# Tuning a minibinder against a bacterial DNA alkylation repair protein

The starting design is a 64-residue minibinder with three helices, set against a bacterial DNA alkylation repair protein.

Target: MAKEWIDSDEEMIAVTGWSAYANYLSITPNEELDIDEIRSLLNRVKDHVHEERNRVRYVMNSFVISVGSYVPELTEEAKLVAESIGKVHVDVGNTACKVPLATTYIKKVEDKDRVGVKRKTCIC

Starting design: HNYEGWTFEQLYERGKELRKTRDKEEIKEFIKFLLKVLREAYEAGDDARFFGYVDIISKLVILL

Predicted structure:
Amino acid sequence: MAKEWIDSDEEMIAVTGWSAYANYLSITPNEELDIDEIRSLLNRVKDHVHEERNRVRYVMNSFVISVGSYVPELTEEAKLVAESIGKVHVDVGNTACKVPLATTYIKKVEDKDRVGVKRKTCIC
Amino acid sequence: HNYEGWTFEQLYERGKELRKTRDKEEIKEFIKFLLKVLREAYEAGDDARFFGYVDIISKLVILL
Repeated sequence: MAKEWIDSDEEMIAVTGWSAYANYLSITPNEELDIDEIRSLLNRVKDHVHEERNRVRYVMNSFVISVGSYVPELTEEAKLVAESIGKVHVDVGNTACKVPLATTYIKKVEDKDRVGVKRKTCIC
Repeated sequence: HNYEGWTFEQLYERGKELRKTRDKEEIKEFIKFLLKVLREAYEAGDDARFFGYVDIISKLVILL
């Protein structure tokens, strides 16, 4: 479902799809994940993030962080993508949203030895 | 449920409740409504509401 929404022609659906996939990675056991699909999405971010609309840039950056944090098989690839894209500029306007640097965030997860540690649920 | 007129805070709390109960039919009904208000926020350029609704939907849809 999340992948189908990412491919939607409607920006609002695509944004929600990227966000859903990132949440999916945070709770789903690694053996259930489609690594080839996730790698393809990482490369899509690498190639296109800075050409995307403002809202899509926000959620694409979050996706890279989620892969690096929760998918150990792809953490090194996610770090390379994070380095390649650098700081993702998003106009967050009058919201309290912050746009973290993906390299810094993934490094913090690694330093705490928590790469691949899943959340129990999305409840919290 | 009829969600018309609910505040964002009420919708947010309903989302938390549904993530606990995991009632798929209630979740589908709720997401249908949330997609409506998501489109309204999107068309109005109301980014605060837009991303608030994205957050609620994205955490529920993965339970289906």

The binder's third helix runs along a helical face of the target, from R55 and Y58 past V15 and T16 to N23 and I27. Its second helix meets target E10, E11 and M12, and its first reaches I123 in the target's C-terminal loop.

All structures and outcomes here come from computation, not from experiment. Each trial makes one mutation in the incumbent, the best binder so far, and is compared with it.

## Trial 1: R19M

What happens when arginine in the first helix becomes methionine?

Prediction: The modelled interface improves. Both side chains lie against target I123, so the contacts alone do not explain the gain, though an uncharged chain may suit this hydrophobic neighbour better. R19M is carried forward.

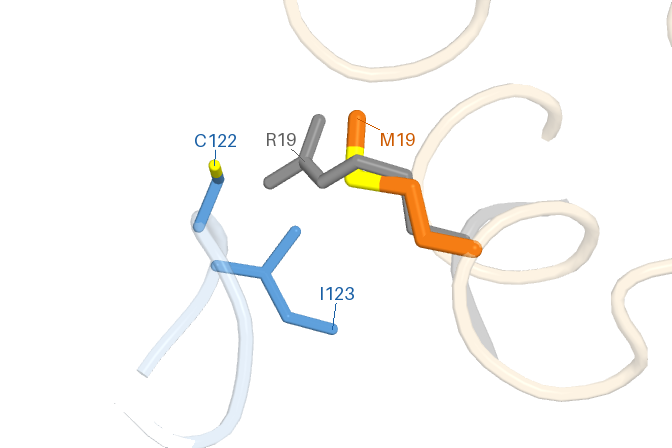
R19M beside target C122 and I123, with the old side chain gray, the new one orange and target residues blue. These views use one predicted model apiece and draw its polar contacts as dashes; some don't hold up in repeat predictions, and the text doesn't count them.

## Trial 2: F50I

Can isoleucine stand in for phenylalanine in the third helix?

Prediction: The mutant scores below the incumbent. The ring spans target M12, V15 and R55, whereas isoleucine reaches only R55. New contacts elsewhere, with target W5, T95 and C97, apparently cannot make up for the uncovered hydrophobic patch.

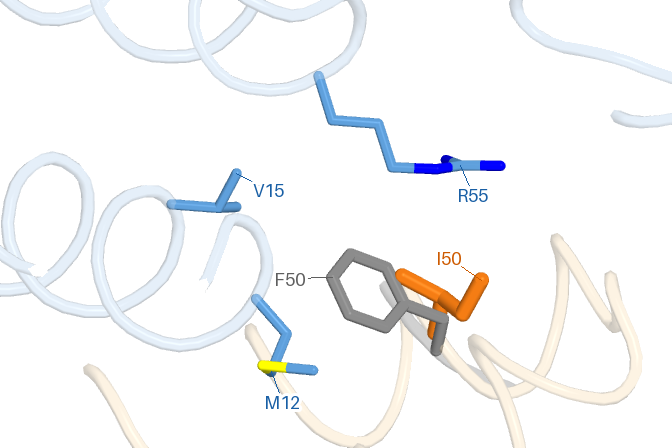
F50I with target M12, V15 and R55.

## Trial 3: L38I

Does swapping leucine for its isomer in the second helix matter?

Prediction: The swap is expected to hurt. Either residue touches target M12, so no lost contact accounts for it. Isoleucine branches next to the backbone, which may fit this helical site less comfortably.

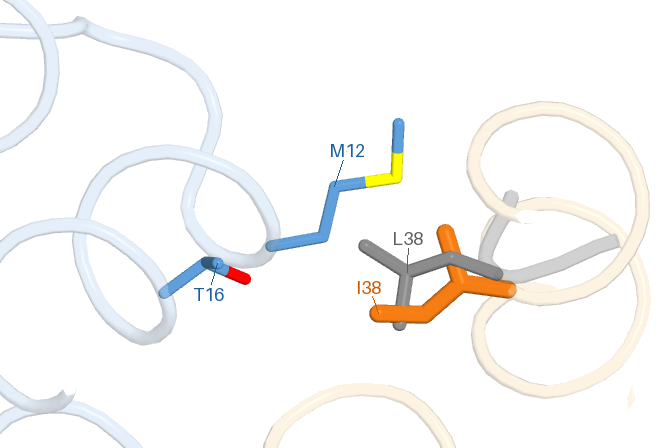
L38I near target M12 and T16.

## Trial 4: S58Q

How does a longer polar side chain fare in the third helix?

Prediction: Predicted affinity decreases. Serine hydrogen-bonds to target S19 and N23 and sits against A20. Glutamine stays near these residues and keeps the N23 bond but loses the one to S19, suggesting that the shorter side chain places its polar group better.

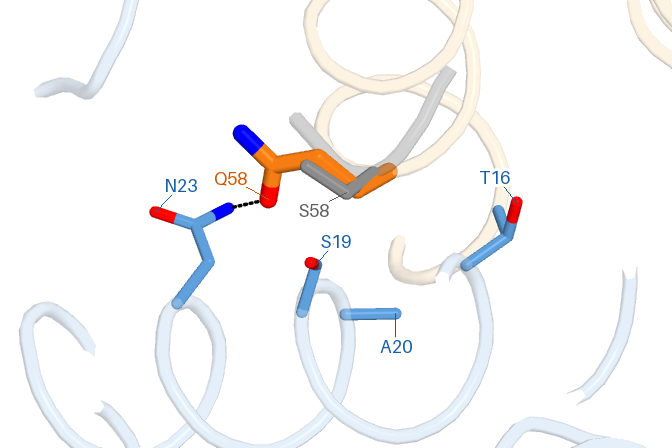
S58Q with target T16, S19, A20 and N23.

## Trial 5: M19Q

What if the recently introduced methionine becomes glutamine?

Prediction: M19Q is predicted to strengthen binding. Glutamine keeps methionine's contact with target I123, reaches T121, and hydrogen-bonds to the backbone of C122 and I123. Binder Y12, K16 and K59 also gain contacts, with target I123, C124 and N23 respectively.

Loops often leave backbone groups free to pair, and an amide can satisfy them as methionine cannot, which probably explains the gain. Q19 enters the incumbent.

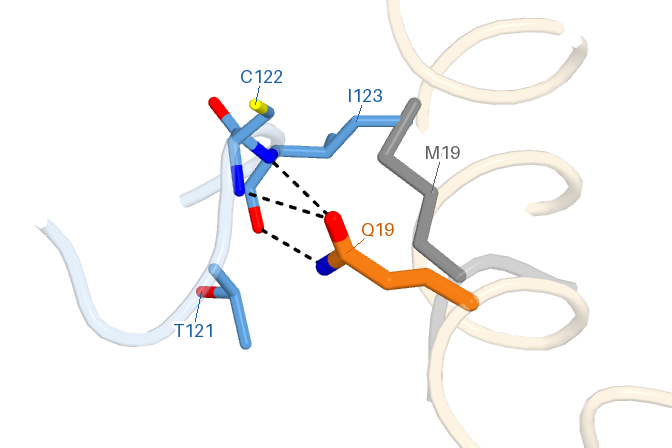
M19Q beside target T121, C122 and I123.

## Trial 6: F50V

What does valine do in place of phenylalanine?

Prediction: The modelled interface deteriorates sharply. Valine loses target M12 and V15 and only grazes R55. The binder's first helix also gives up several contacts with the C-terminal loop, despite a new one from K20. With F50I, this suggests that the smaller the side chain, the less of the site it can fill.

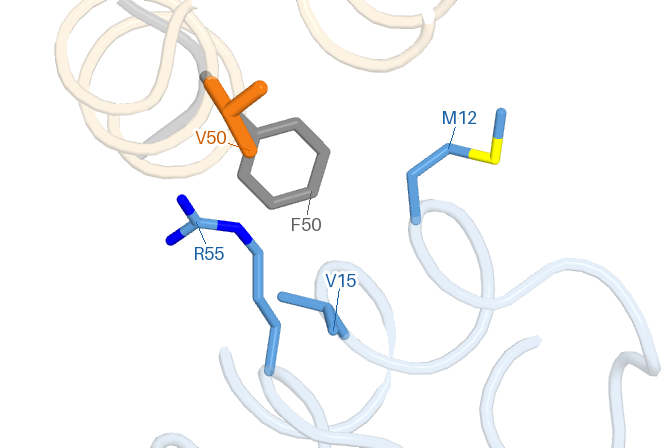
F50V with target M12, V15 and R55.

## Trial 7: L60Y

Is tyrosine an alternative to leucine late in the third helix?

Prediction: It scores far below the incumbent. Tyrosine touches target I123 as leucine does, but binder Y12 and K16 lose their loop contacts, and Q19 its bond to the target C122 backbone. The ring may crowd the space where the loop settles.

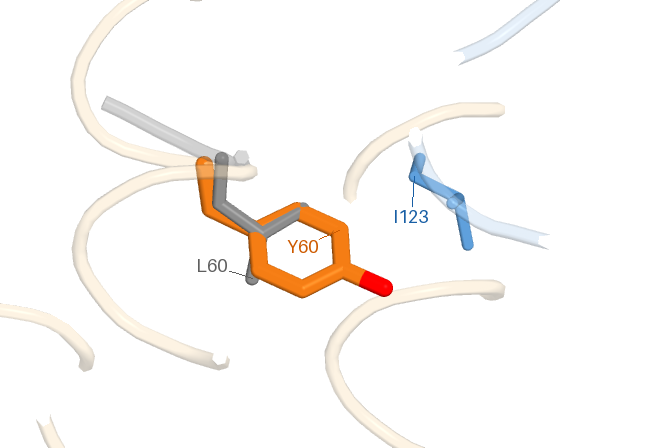
L60Y beside target I123.

## Trial 8: D47E

What follows from lengthening this acidic side chain in the third helix?

Prediction: The two designs score about level. Aspartate and glutamate both form a salt bridge with target R55, whose flexible side chain can presumably meet either. The incumbent keeps D47.

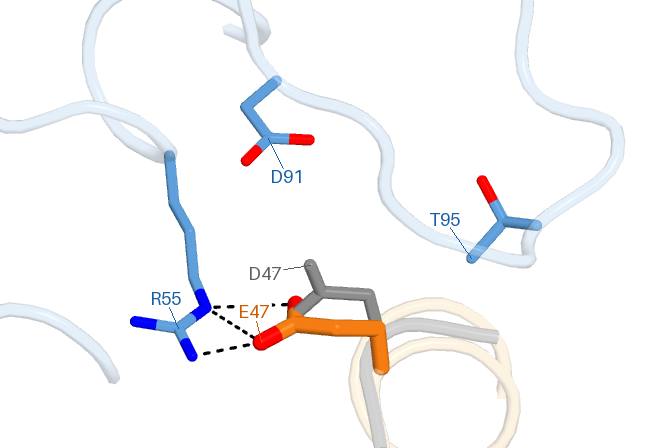
D47E near target R55, D91 and T95.

## Trial 9: L38K

How does lysine compare with leucine in the second helix?

Prediction: Predicted affinity is essentially unchanged. Lysine preserves the contact with target M12 and adds hydrogen bonds to the M12 backbone and to T16. The cost of drawing a charge out of water may cancel their benefit. Unlike isoleucine, lysine has no branch near the backbone, which may be why it is tolerated. L38 stays.

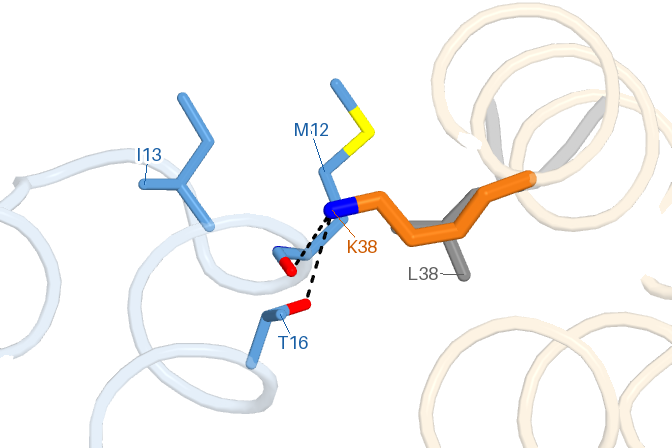
L38K with target M12, I13 and T16.

## Trial 10: Y12K

What happens if lysine replaces tyrosine in the first helix?

Prediction: The mutation is predicted to weaken binding. Tyrosine rests against target I123, while lysine finds no lasting partner. Binder Q19 also loses target T121, and binder K59 parts from target N23 and the like-charged R119. The ring probably helps hold the loop in place.

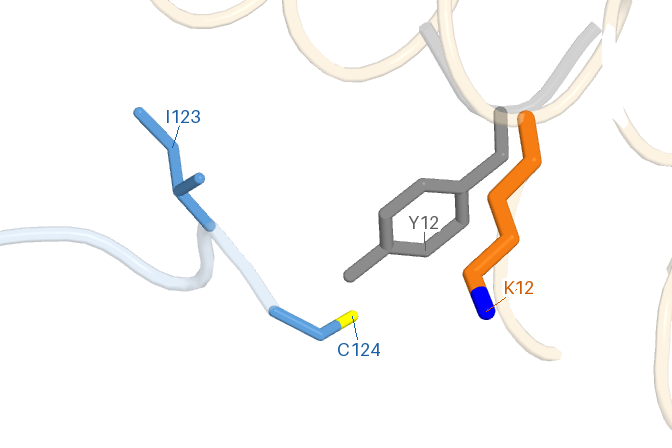
Y12K near target I123 and C124.

## Trial 11: I57G

What is the effect of removing this side chain from the third helix?

Prediction: Predicted affinity decreases steeply. Isoleucine nestles against target W5 and T16, and glycine reaches neither. The likely costs are a gap in the interface and a less stable helix, since glycine makes the backbone more flexible.

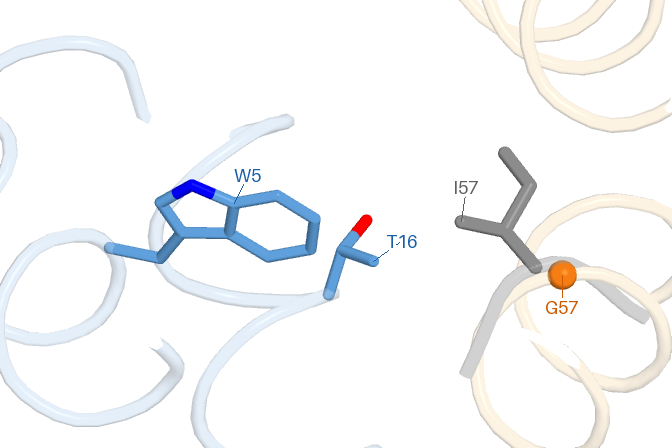
I57G with target W5 and T16.

## Trial 12: L60F

How does phenylalanine fare where tyrosine was tried?

Prediction: L60F is expected to hurt considerably. Leucine's contact with target I123 disappears, as do those of binder Y12, K16 and Q19 with target I123, C124 and T121 respectively. Binder S58 gains a bond to the target A20 backbone, to little apparent effect. Both aromatic replacements disturb the loop contacts, pointing to the ring's bulk or shape as the cause.

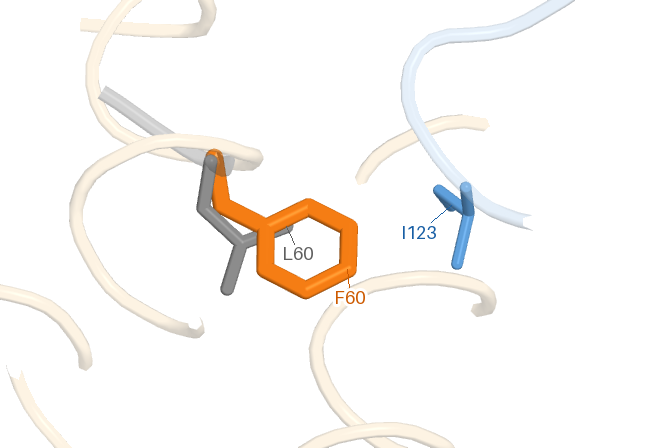
L60F near target I123.

## Trial 13: G45R

What does arginine bring to the loop between the second and third helices?

Prediction: The modelled interface holds about steady. Glycine makes no persistent contact, and arginine merely brushes target R55. The position seems too peripheral for the added charge to matter, and G45 remains.

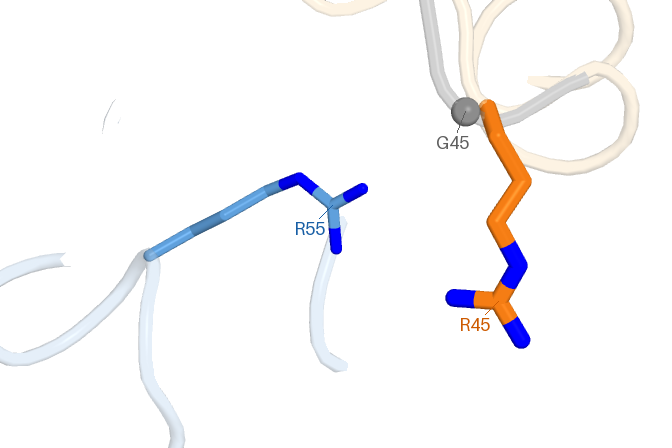
G45R near target R55.

## Trial 14: R39Y

Can tyrosine take over from arginine in the second helix?

Prediction: The modelled interface deteriorates. Both residues touch target M12, but only arginine forms a salt bridge with E10. Binder I57 and V61 also lose target W5, so the cost may go beyond the missing charge pair.

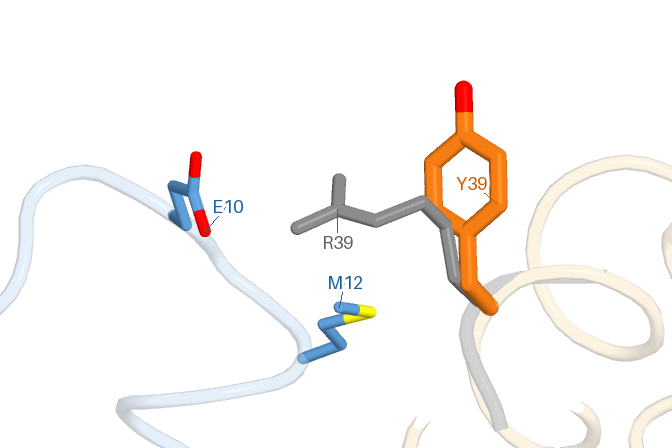
R39Y with target E10 and M12.

## Trial 15: R39W

And what about tryptophan at the same position?

Prediction: R39W is predicted to weaken binding greatly. Again the contact with target M12 survives and the E10 salt bridge goes, which suggests that the charge matters. The contacts do not show why tryptophan costs more than tyrosine.

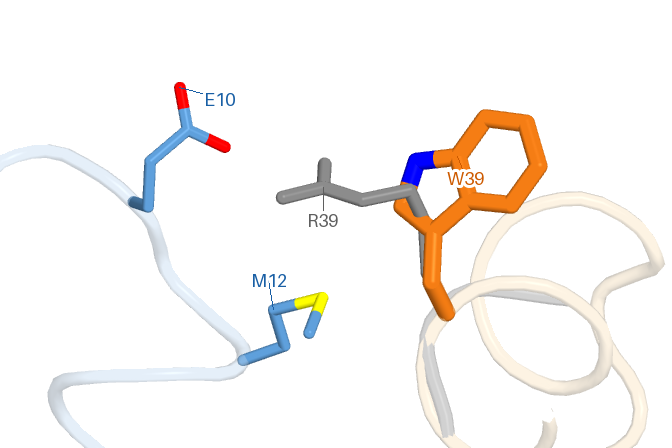
R39W with target E10 and M12.

## Trial 16: V61W

What happens when valine near the binder's C-terminus becomes tryptophan?

Prediction: The mutation is expected to hurt. Valine sits against target W5, whereas tryptophan touches M1, A2 and A20 instead, and binder I57 loses W5 too. The large ring seems to trade a snug fit for less useful contacts.

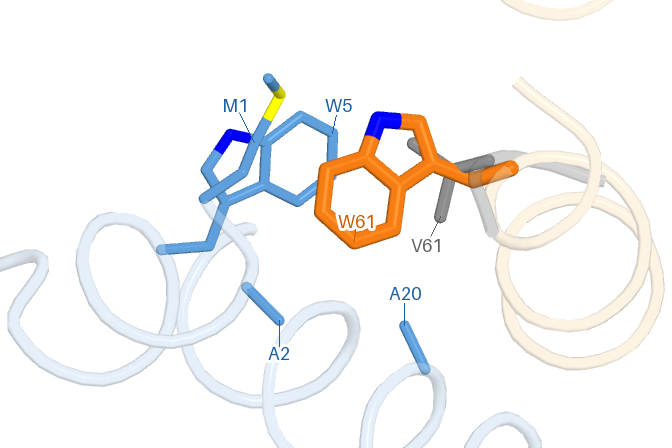
V61W with target M1, A2, W5 and A20.

## Trial 17: F51Y

Does adding a hydroxyl to this ring in the third helix matter?

Prediction: The mutant scores above the incumbent. Both rings lie against target R55 and Y58, and no new hydrogen bond appears, so the contacts leave the gain unexplained. A more polar ring edge may simply suit these neighbours. F51Y is carried forward.

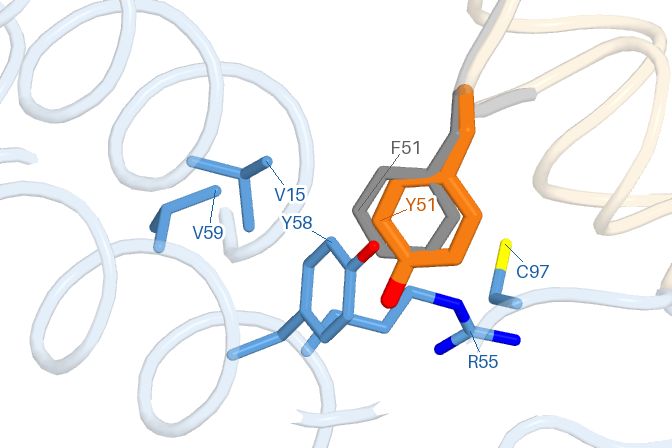
F51Y among target V15, R55, Y58, V59 and C97.

## Trial 18: Y42F

What about removing a hydroxyl from a ring in the second helix?

Prediction: Predicted affinity decreases. Phenylalanine keeps tyrosine's contacts with target E11, M12 and R55 but cannot hydrogen-bond to E11. That lost bond is the likeliest cause, and Y42 stays.

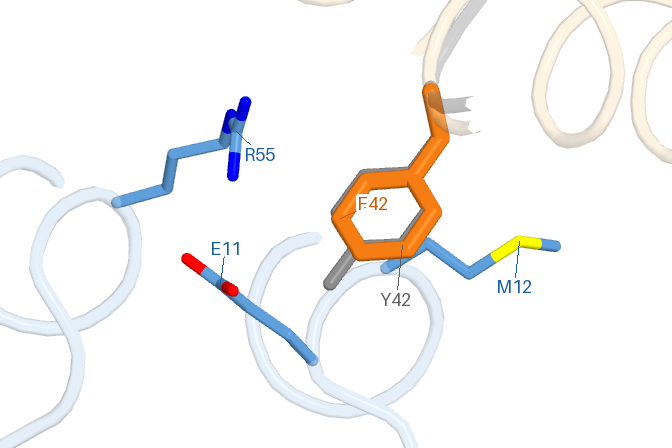
Y42F with target E11, M12 and R55.

## The final design

The best design overall comes from trial 17 and carries R19Q, reached through methionine, and F51Y. It scores far above the start, and its interface is modelled with confidence.

Final design: HNYEGWTFEQLYERGKELQKTRDKEEIKEFIKFLLKVLREAYEAGDDARFYGYVDIISKLVILL

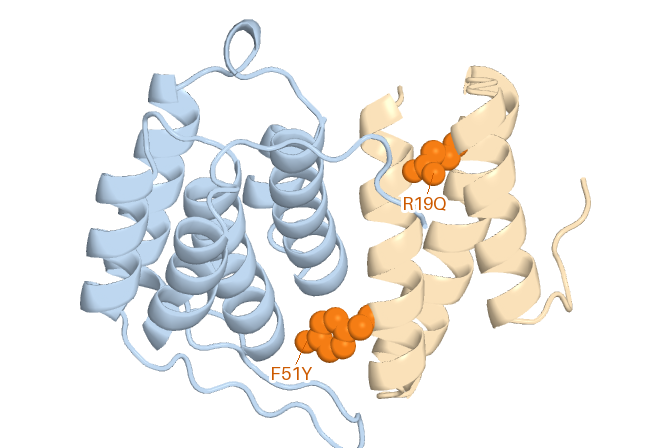
The final complex, with the target pale blue, the binder pale orange and the side chains that differ from the start as orange spheres.

## What this target wants from a binder

On the target's helical face, the predictions favor well-fitted hydrophobic side chains: binder F50 over target M12 and V15, and binder I57 and V61 against target W5. Binder position 38 takes leucine or lysine, and position 51 prefers tyrosine to phenylalanine beside target R55 and Y58.

They also favor matched polar partners: binder R39 for target E10, the binder Y42 hydroxyl for target E11, and the small binder S58 for target S19 and N23. Either acid at binder position 47 can pair with target R55.

At the target's C-terminal loop, the favored arrangement is binder Q19 bonding to the backbone while binder Y12 and L60 lie against target I123.

The changes to avoid, by these predictions, are shrinking binder positions 50 or 57, putting aromatic rings at 39 or 60, enlarging 58 or 61, and placing isoleucine at 38 or lysine at 12. Extra contacts alone do not ensure higher predicted affinity, especially when they displace ones that already fit.